A minibinder for an HTH cro/C1-type domain-containing protein

The binder covered a surface where a hydrophobic stretch of helix adjoined a short strand, with charged side chains along the border. The target was an HTH cro/C1-type domain-containing protein from the Terrabacteria group, and the binder was a helical chain of 72 residues.

Target sequence: MSAVLPRSATLVSAAALIRDARLRAELTQVQLAVRAGVTQSVISTYENGRREPSLAALQRLLLAAGFTTAIDLQPIEDPPPLRERVASVRQDLTAIVHRYGGRNPRLFGSVARGEDGPSSDVDLMVDLDPGLGIFALMRIQDAAEQLLGVRVDVVDAAGMGIDAVRDAVPL

Starting binder: PSLEDVERAFEELIELAAEFFGEEGGEIVEDFYLRYRRVPEKNQHFYEAMTEEELRAVIAREMAEELERQLS

Modelled complex:
């Protein structure tokens, strides 16, 4: 009943696979679309992650770019609970927040409530220094995801409701 | 501005970056957009406070800085 792939495992998105195959084949999106019998818009939508292809559609696109796929299922070891993993990097995560102009990092959502499951995200709330905006949050999110190997959603406390802020748990 | 307006702005920037910096430039903008779109979904107050023109200017400036950093 192993349920969650850690981000640090080799997890490849369909968007990344399609783009990698297309570029290695030295094709534009239009050229790949013609080969695959779809529109360029379909390729763009898949490569941007706005829509996920079916496995069959993915394999057809990769074949059109000149690649076959092999899928090998390997068991994974059960990871430690996500709350414990966050605690193990608390100082590094705090440093990331401070680096990009955030303060007072705290957890909310399922991890904060101890209800995290194998597929849970880490929800992190921060106070941003004045004058900073959404790109500061994006940079914290990117660095936190790289640190933890799981999806991290970073939210400005100023945009949250009173109950969410009250119930958030300091790192 | 809507999330759809942001998407159009990034699509235009992807094309421009590919024209001026090659496919690598387009990829940089595309990757940046995919990361950006996740943040606005939870932080709507930032872009609700801006006009579309202001948001496009901020996006363009941040992407120009990102391109300069990655391509230098």
């Amino acid at each position: 009943m192993s349920a969650v792939l850690p981000r640090s495992a080799t997890l490849v998105s369909a968007a990344a696979l399609i783009r990698d195959a297309r570029l290695r084949a030295e094709l534009t999106q239009v050229q790949l679309a013609v080969r695959a019998g779809v529109t360029q818009s379909v390729i763009s939508t898949y490569e941007n992650g706005r829509r996920e292809p079916s496995l069959a559609a993915l394999q057809r696109l990769l074949l059109a770019a000149g690649f076959t796929t092999a899928i090998d299922l390997q068991p994974i070891e059960d990871p430690p609970p996500l709350r414990e993993r966050v605690a193990s990097v608390r100082q590094d995560l705090t440093a990331i927040v401070h680096r990009y102009g955030g303060r007072n990092p705290r957890l909310f959502g399922s991890v904060a409530r101890g209800e995290d499951g194998p597929s849970s995200d880490v929800d992190l709330m921060v106070d941003l220094d004045p004058g900073l905006g959404i790109f500061a949050l994006m940079r914290i999110q990117d660095a936190a995801e790289q640190l933890l190997g799981v999806r991290v959603d970073v939210v400005d406390a100023a945009g949250m409701g009173i109950d969410a802020v009250r119930d958030a748990v300091p790192l | 501005p809507s999330l759809e307006d942001v998407e159009r702005a990034f699509e235009e920037l992807i094309e421009l970056a590919a024209e001026f910096f090659g496919e690598e430039g387009g990829e940089i903008v595309e990757d940046f957009y995919l990361r950006y779109r996740r943040v606005p979904e939870k932080n709507q107050h930032f872009y609700e406070a801006m006009t579309e023109e202001e948001l496009r200017a901020v996006i363009a400036r941040e992407m120009a800085e990102e391109l300069e950093r990655q391509l230098s």

At the outset, the binder's second helix supplied most of the interface, assisted by the following loop and the third and fourth helices. All structures and outcomes were computed rather than measured, with each effect judged by comparing predicted interfaces. Every round altered the current lead, initially the starting binder.

Round 1 put proline in place of Arg35 and lysine in place of Glu62. With these changes, affinity was predicted to decrease. Arg35 had formed a salt bridge with target Asp142, and Glu62 another with target Arg139. The variant could not be placed reliably on the target. Proline may have disrupted the second helix and lysine may have repelled Arg139, but their effects were not separated.

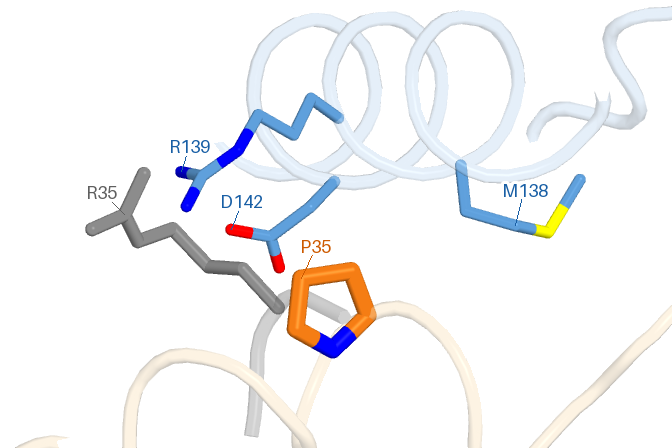
Proline in place of Arg35, with the old side chain gray, the new one orange, and target Met138, Arg139 and Asp142 blue. Each close-up shows one of several predicted models, with close polar atoms joined by dashes; only those that persist from model to model count as bonds in the text.

Round 2 put phenylalanine in place of Glu11 and leucine in place of Arg38. The binder showed a predicted loss in affinity and had no dependable pose. Glu11, in the first helix, had lacked a steady contact, whereas Arg38 had formed salt bridges with target Glu145 and Asp153 and a hydrogen bond to the Val152 backbone. Leucine's side chain can make none of these, so it was the likelier cause.

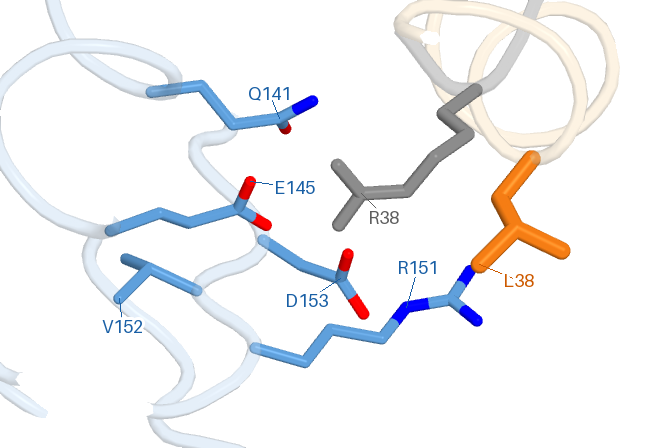
Leucine in place of Arg38, overlaid on the earlier pose beside target Glu145, Arg151, Val152 and Asp153.

Round 3 put lysine in place of Glu23 and arginine in place of Phe46. Modelled affinity stood below that of the current lead, and the binding geometry was uncertain. Glu23 had made no consistent contact, but Phe46, in the third helix, had rested against target Gly133, Ile134, Leu137 and Asp156. A charged group was plausibly unwelcome in that largely nonpolar spot.

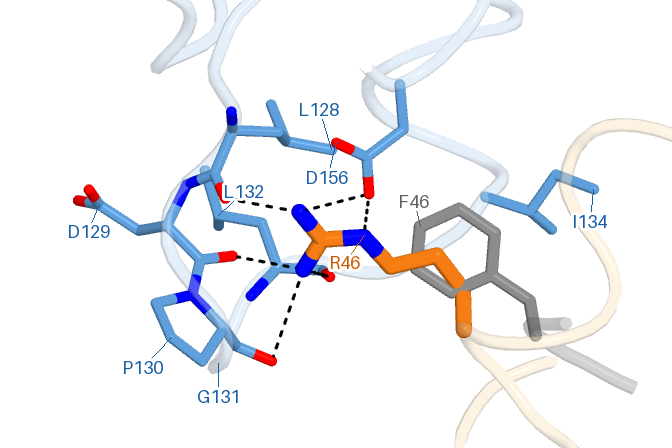
Arginine in place of Phe46, near target Leu128, Leu132, Ile134 and Asp156.

In round 4, with tyrosine in place of Arg37, affinity was expected to fall. No convincing complex emerged. This second-helix arginine had no regular partner on the target, so the contacts did not explain the result.

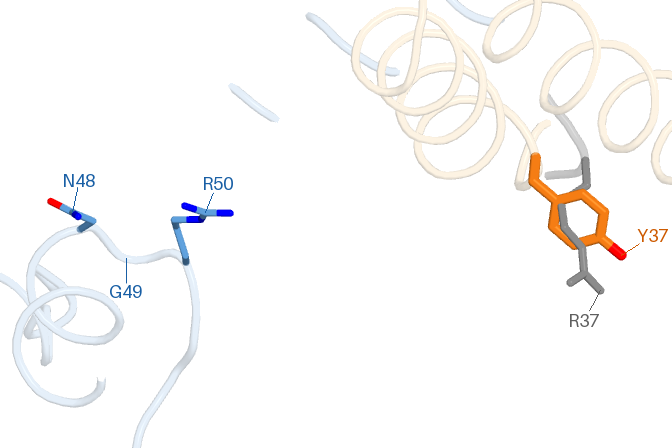
Tyrosine in place of Arg37, with target Asn48, Gly49 and Arg50.

After round 5 put phenylalanine in place of Arg35, the binder showed a computed loss in affinity. Its position on the target became uncertain. This single change implicated Arg35 directly, presumably because an uncharged ring could not preserve the salt bridge to target Asp142.

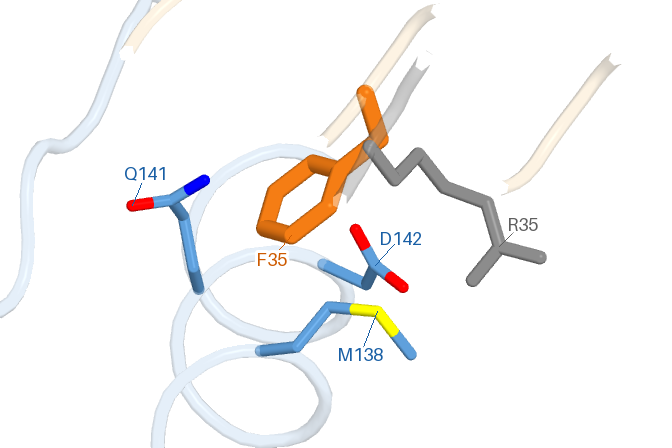
Phenylalanine in place of Arg35, overlaid on the earlier pose beside target Met138, Gln141 and Asp142.

Round 6 put tryptophan in place of Arg35, and predicted affinity stood below that of the current lead. Again the pose was unresolved. A larger aromatic surface apparently did not compensate for the missing positive charge opposite target Asp142.

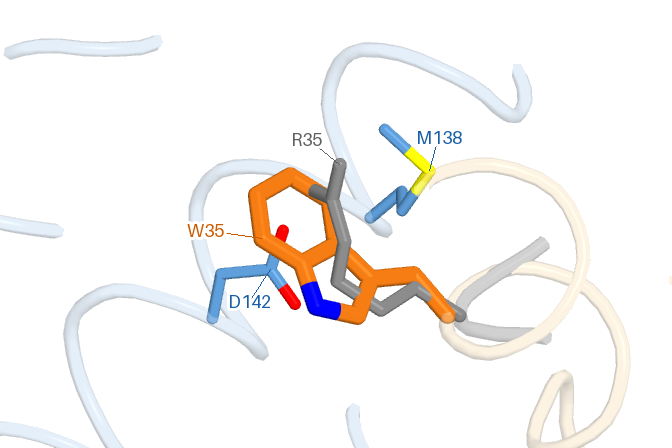
Tryptophan in place of Arg35, overlaid on the earlier pose beside target Met138 and Asp142.

In round 7, with phenylalanine in place of Leu34, affinity was predicted to stay about the same. Neither side chain engaged the target consistently from this second-helix position, which probably explained the tolerance. The change was not kept.

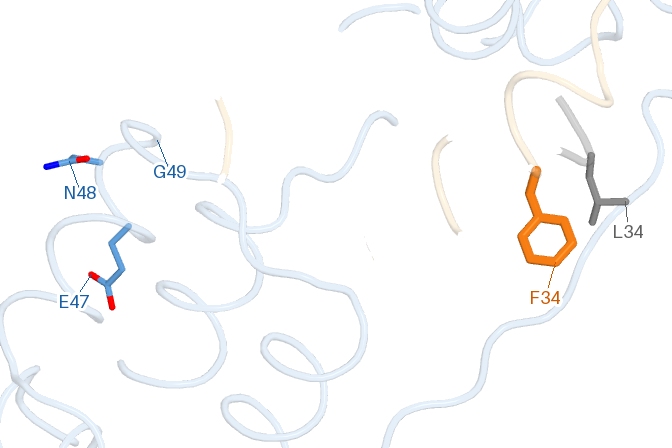
Phenylalanine in place of Leu34, with target Glu47, Asn48 and Gly49.

Round 8 put asparagine in place of Arg35 and glutamine in place of Arg37. The binder showed a modelled loss in affinity, with no trustworthy pose. Asparagine is polar but short and neutral, and could not reproduce the ion pair with target Asp142. Either change could have contributed, since both positions had been sensitive alone. The starting binder remained the current lead.

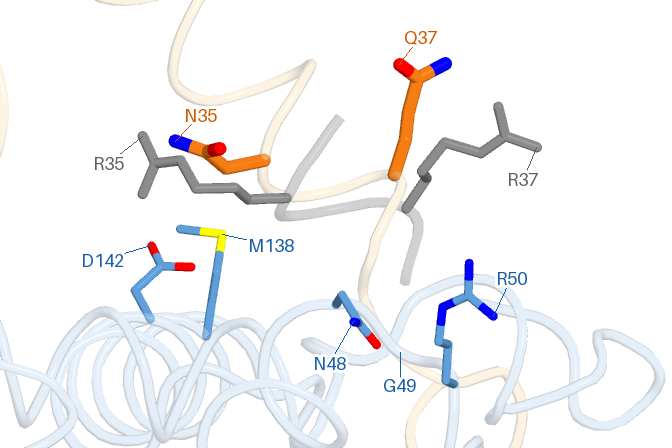
Asparagine in place of Arg35 and glutamine in place of Arg37, with target Asn48, Arg50, Met138 and Asp142.

Round 9 put alanine in place of Pro40. Predicted affinity stood far above that of the current lead, and the change was kept. Proline had lain against target Ile134, which alanine only grazed, but binder Val39 now reached target Gln141 and binder Phe46 reached target Leu128. Alanine restores the backbone hydrogen-bond donor that proline lacks, so a more regular second helix may have seated its neighbours better.

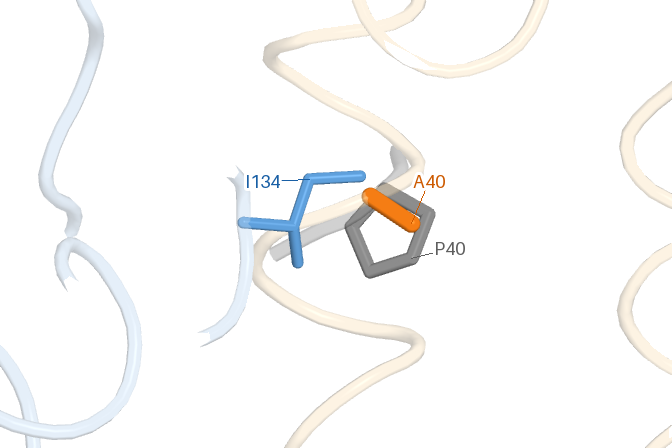
Alanine in place of Pro40, beside target Ile134.

Round 10 put leucine in place of Phe32 and alanine in place of Val39. Affinity was expected to hold roughly steady. Leucine preserved the contacts with target Phe135 and Met138. Alanine kept Met138 but lost valine's reach to target Ile134, Leu137 and Gln141. New contacts from binder Arg35 and Arg38 around target Gln141 and Asp142 may have offset this. Neither change was carried forward.

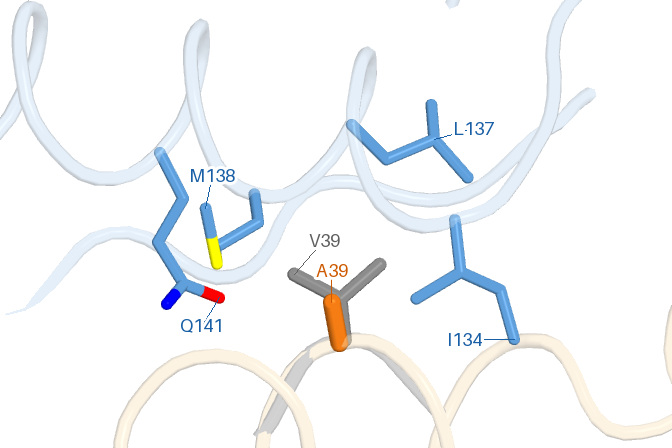
Alanine in place of Val39, with the old binder overlaid on the new pose near target Ile134, Leu137, Met138 and Gln141.

After round 11 put histidine in place of Arg38 and methionine in place of Ile59, the binder showed a predicted loss in affinity. Histidine made a hydrogen bond to target Asp153 but lacked arginine's salt bridges and its bond to the strand backbone. Binder Tyr47 also lost contact with target Ile134. Both residues at position 59 merely brushed target Phe135, which suggested that the shorter, mostly neutral histidine mattered more.

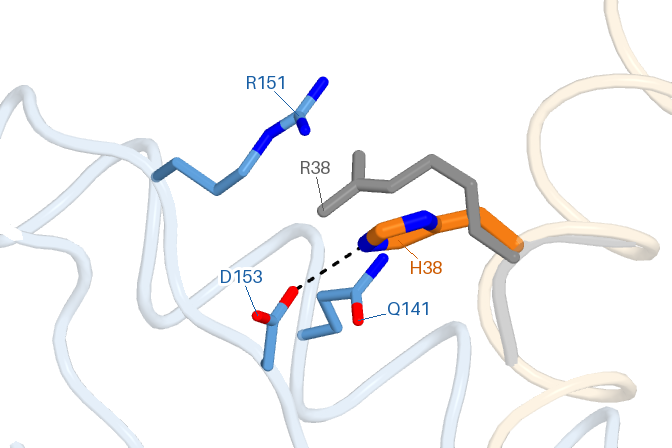
Histidine in place of Arg38, with the old binder overlaid on the new pose near target Gln141, Arg151 and Asp153.

Round 12 put tyrosine in place of Lys42 and leucine in place of Phe46. Computed affinity stood above that of the current lead, and both changes were kept. Tyrosine retained lysine's contact with target Asp153 but not Val155. Leucine still met target Leu128, Gly133, Ile134 and Leu137, but no longer Asp156. Binder Asn43 and Tyr47 lost contact with target Val155 and Ile134, respectively. Leucine may have fitted the nonpolar patch more comfortably, although the contacts offered no clear explanation.

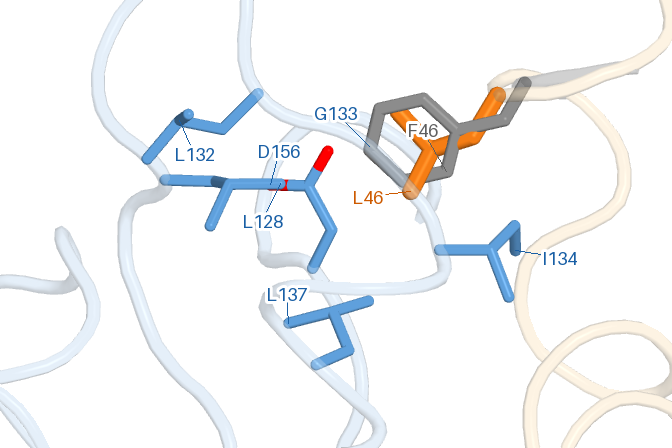
Leucine in place of Phe46, among target Leu128, Gly133, Ile134, Leu137 and Asp156.

In round 13, with tyrosine in place of Phe32 and valine in place of Ala40, affinity was predicted to decrease. Tyrosine still lay against target Phe135 and Met138, and valine lightly touched Ile134 and Met138. Among other shifts, binder Tyr36 left target Ile134 and Phe135 for Asp142. Either a hydroxyl beside hydrophobic residues or a beta-branched side chain within the helix could have disturbed the packing.

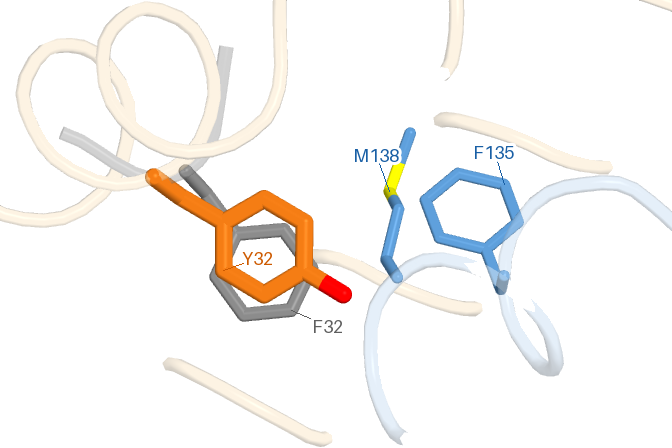
Tyrosine in place of Phe32, with the old binder overlaid on the new pose near target Phe135 and Met138.

Round 14 put leucine in place of Phe32 and lysine in place of Tyr42. The binder showed a predicted gain in affinity and became the current lead. Leucine covered target Phe135 and Met138 as phenylalanine had. Lysine added a salt bridge to target Asp153, and binder Asn43 regained target Val155. The charge pairing was a plausible source of the gain, though neither change was tested alone.

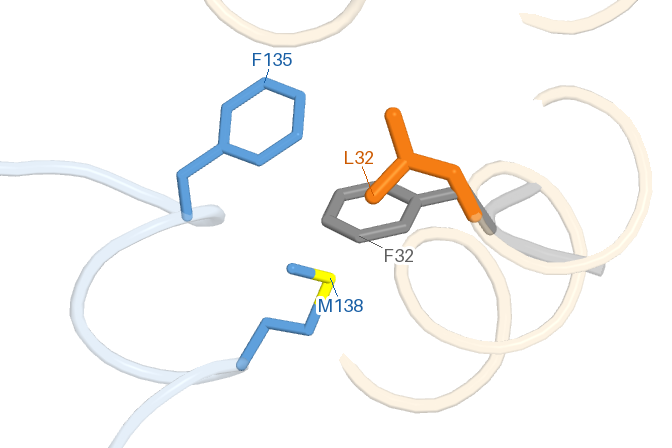
Leucine in place of Phe32, beside target Phe135 and Met138.

Round 15 put lysine in place of both Arg38 and Ala40. Modelled affinity stood far below that of the current lead. Lys38 lost the salt bridges to target Glu145 and Asp153 and the bond to the Val152 backbone, yet remained near the like charge of target Arg151. Lys40 kept alanine's contact with target Ile134, and binder Glu66 gained a salt bridge to target Arg139. Arginine's broad guanidinium group seemed to provide more than charge alone, although Lys40 may have shared in the loss.

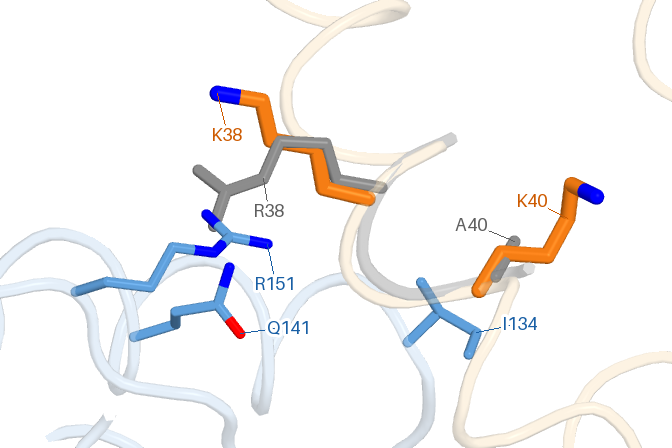
Lysine in place of Arg38 and Ala40, with the old binder overlaid on the new pose near target Ile134, Gln141 and Arg151.

The best design was that of round 14, which differed from the start by Leu32, Ala40 and Leu46. Its interface was modelled with confidence, and its predicted affinity was far above that of the starting binder.

Final binder: PSLEDVERAFEELIELAAEFFGEEGGEIVEDLYLRYRRVAEKNQHLYEAMTEEELRAVIAREMAEELERQLS

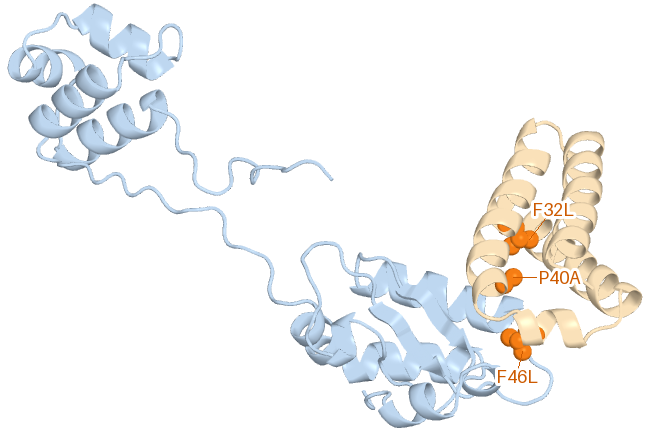
The final complex, with the target pale blue, the binder pale orange, and binder Leu32, Ala40 and Leu46 as orange spheres.

The predictions favored nonpolar cover for target Ile134, Phe135, Leu137 and Met138. Binder Leu32, Tyr36, Val39 and Leu46 supplied it, helped by Val58 and Ile59, and neither position 32 nor 46 needed an aromatic ring. The clearest single gain came from a small, helix-forming alanine at position 40.

Around that patch, the predictions favored binder Arg35 opposite target Asp142, Arg38 spanning target Glu145 and Asp153, and probably Lys42 beside Asp153. Binder Glu62 paired with target Arg139, while Asn43 and His45, never varied, hydrogen-bonded to the target strand. The choices to avoid were proline at position 40 and replacement of Arg35, Arg38 or, for reasons unexplained, Arg37. On the weaker evidence of paired changes, tyrosine at 32, valine or lysine at 40, and positive charge at 46 or 62 were also disfavored.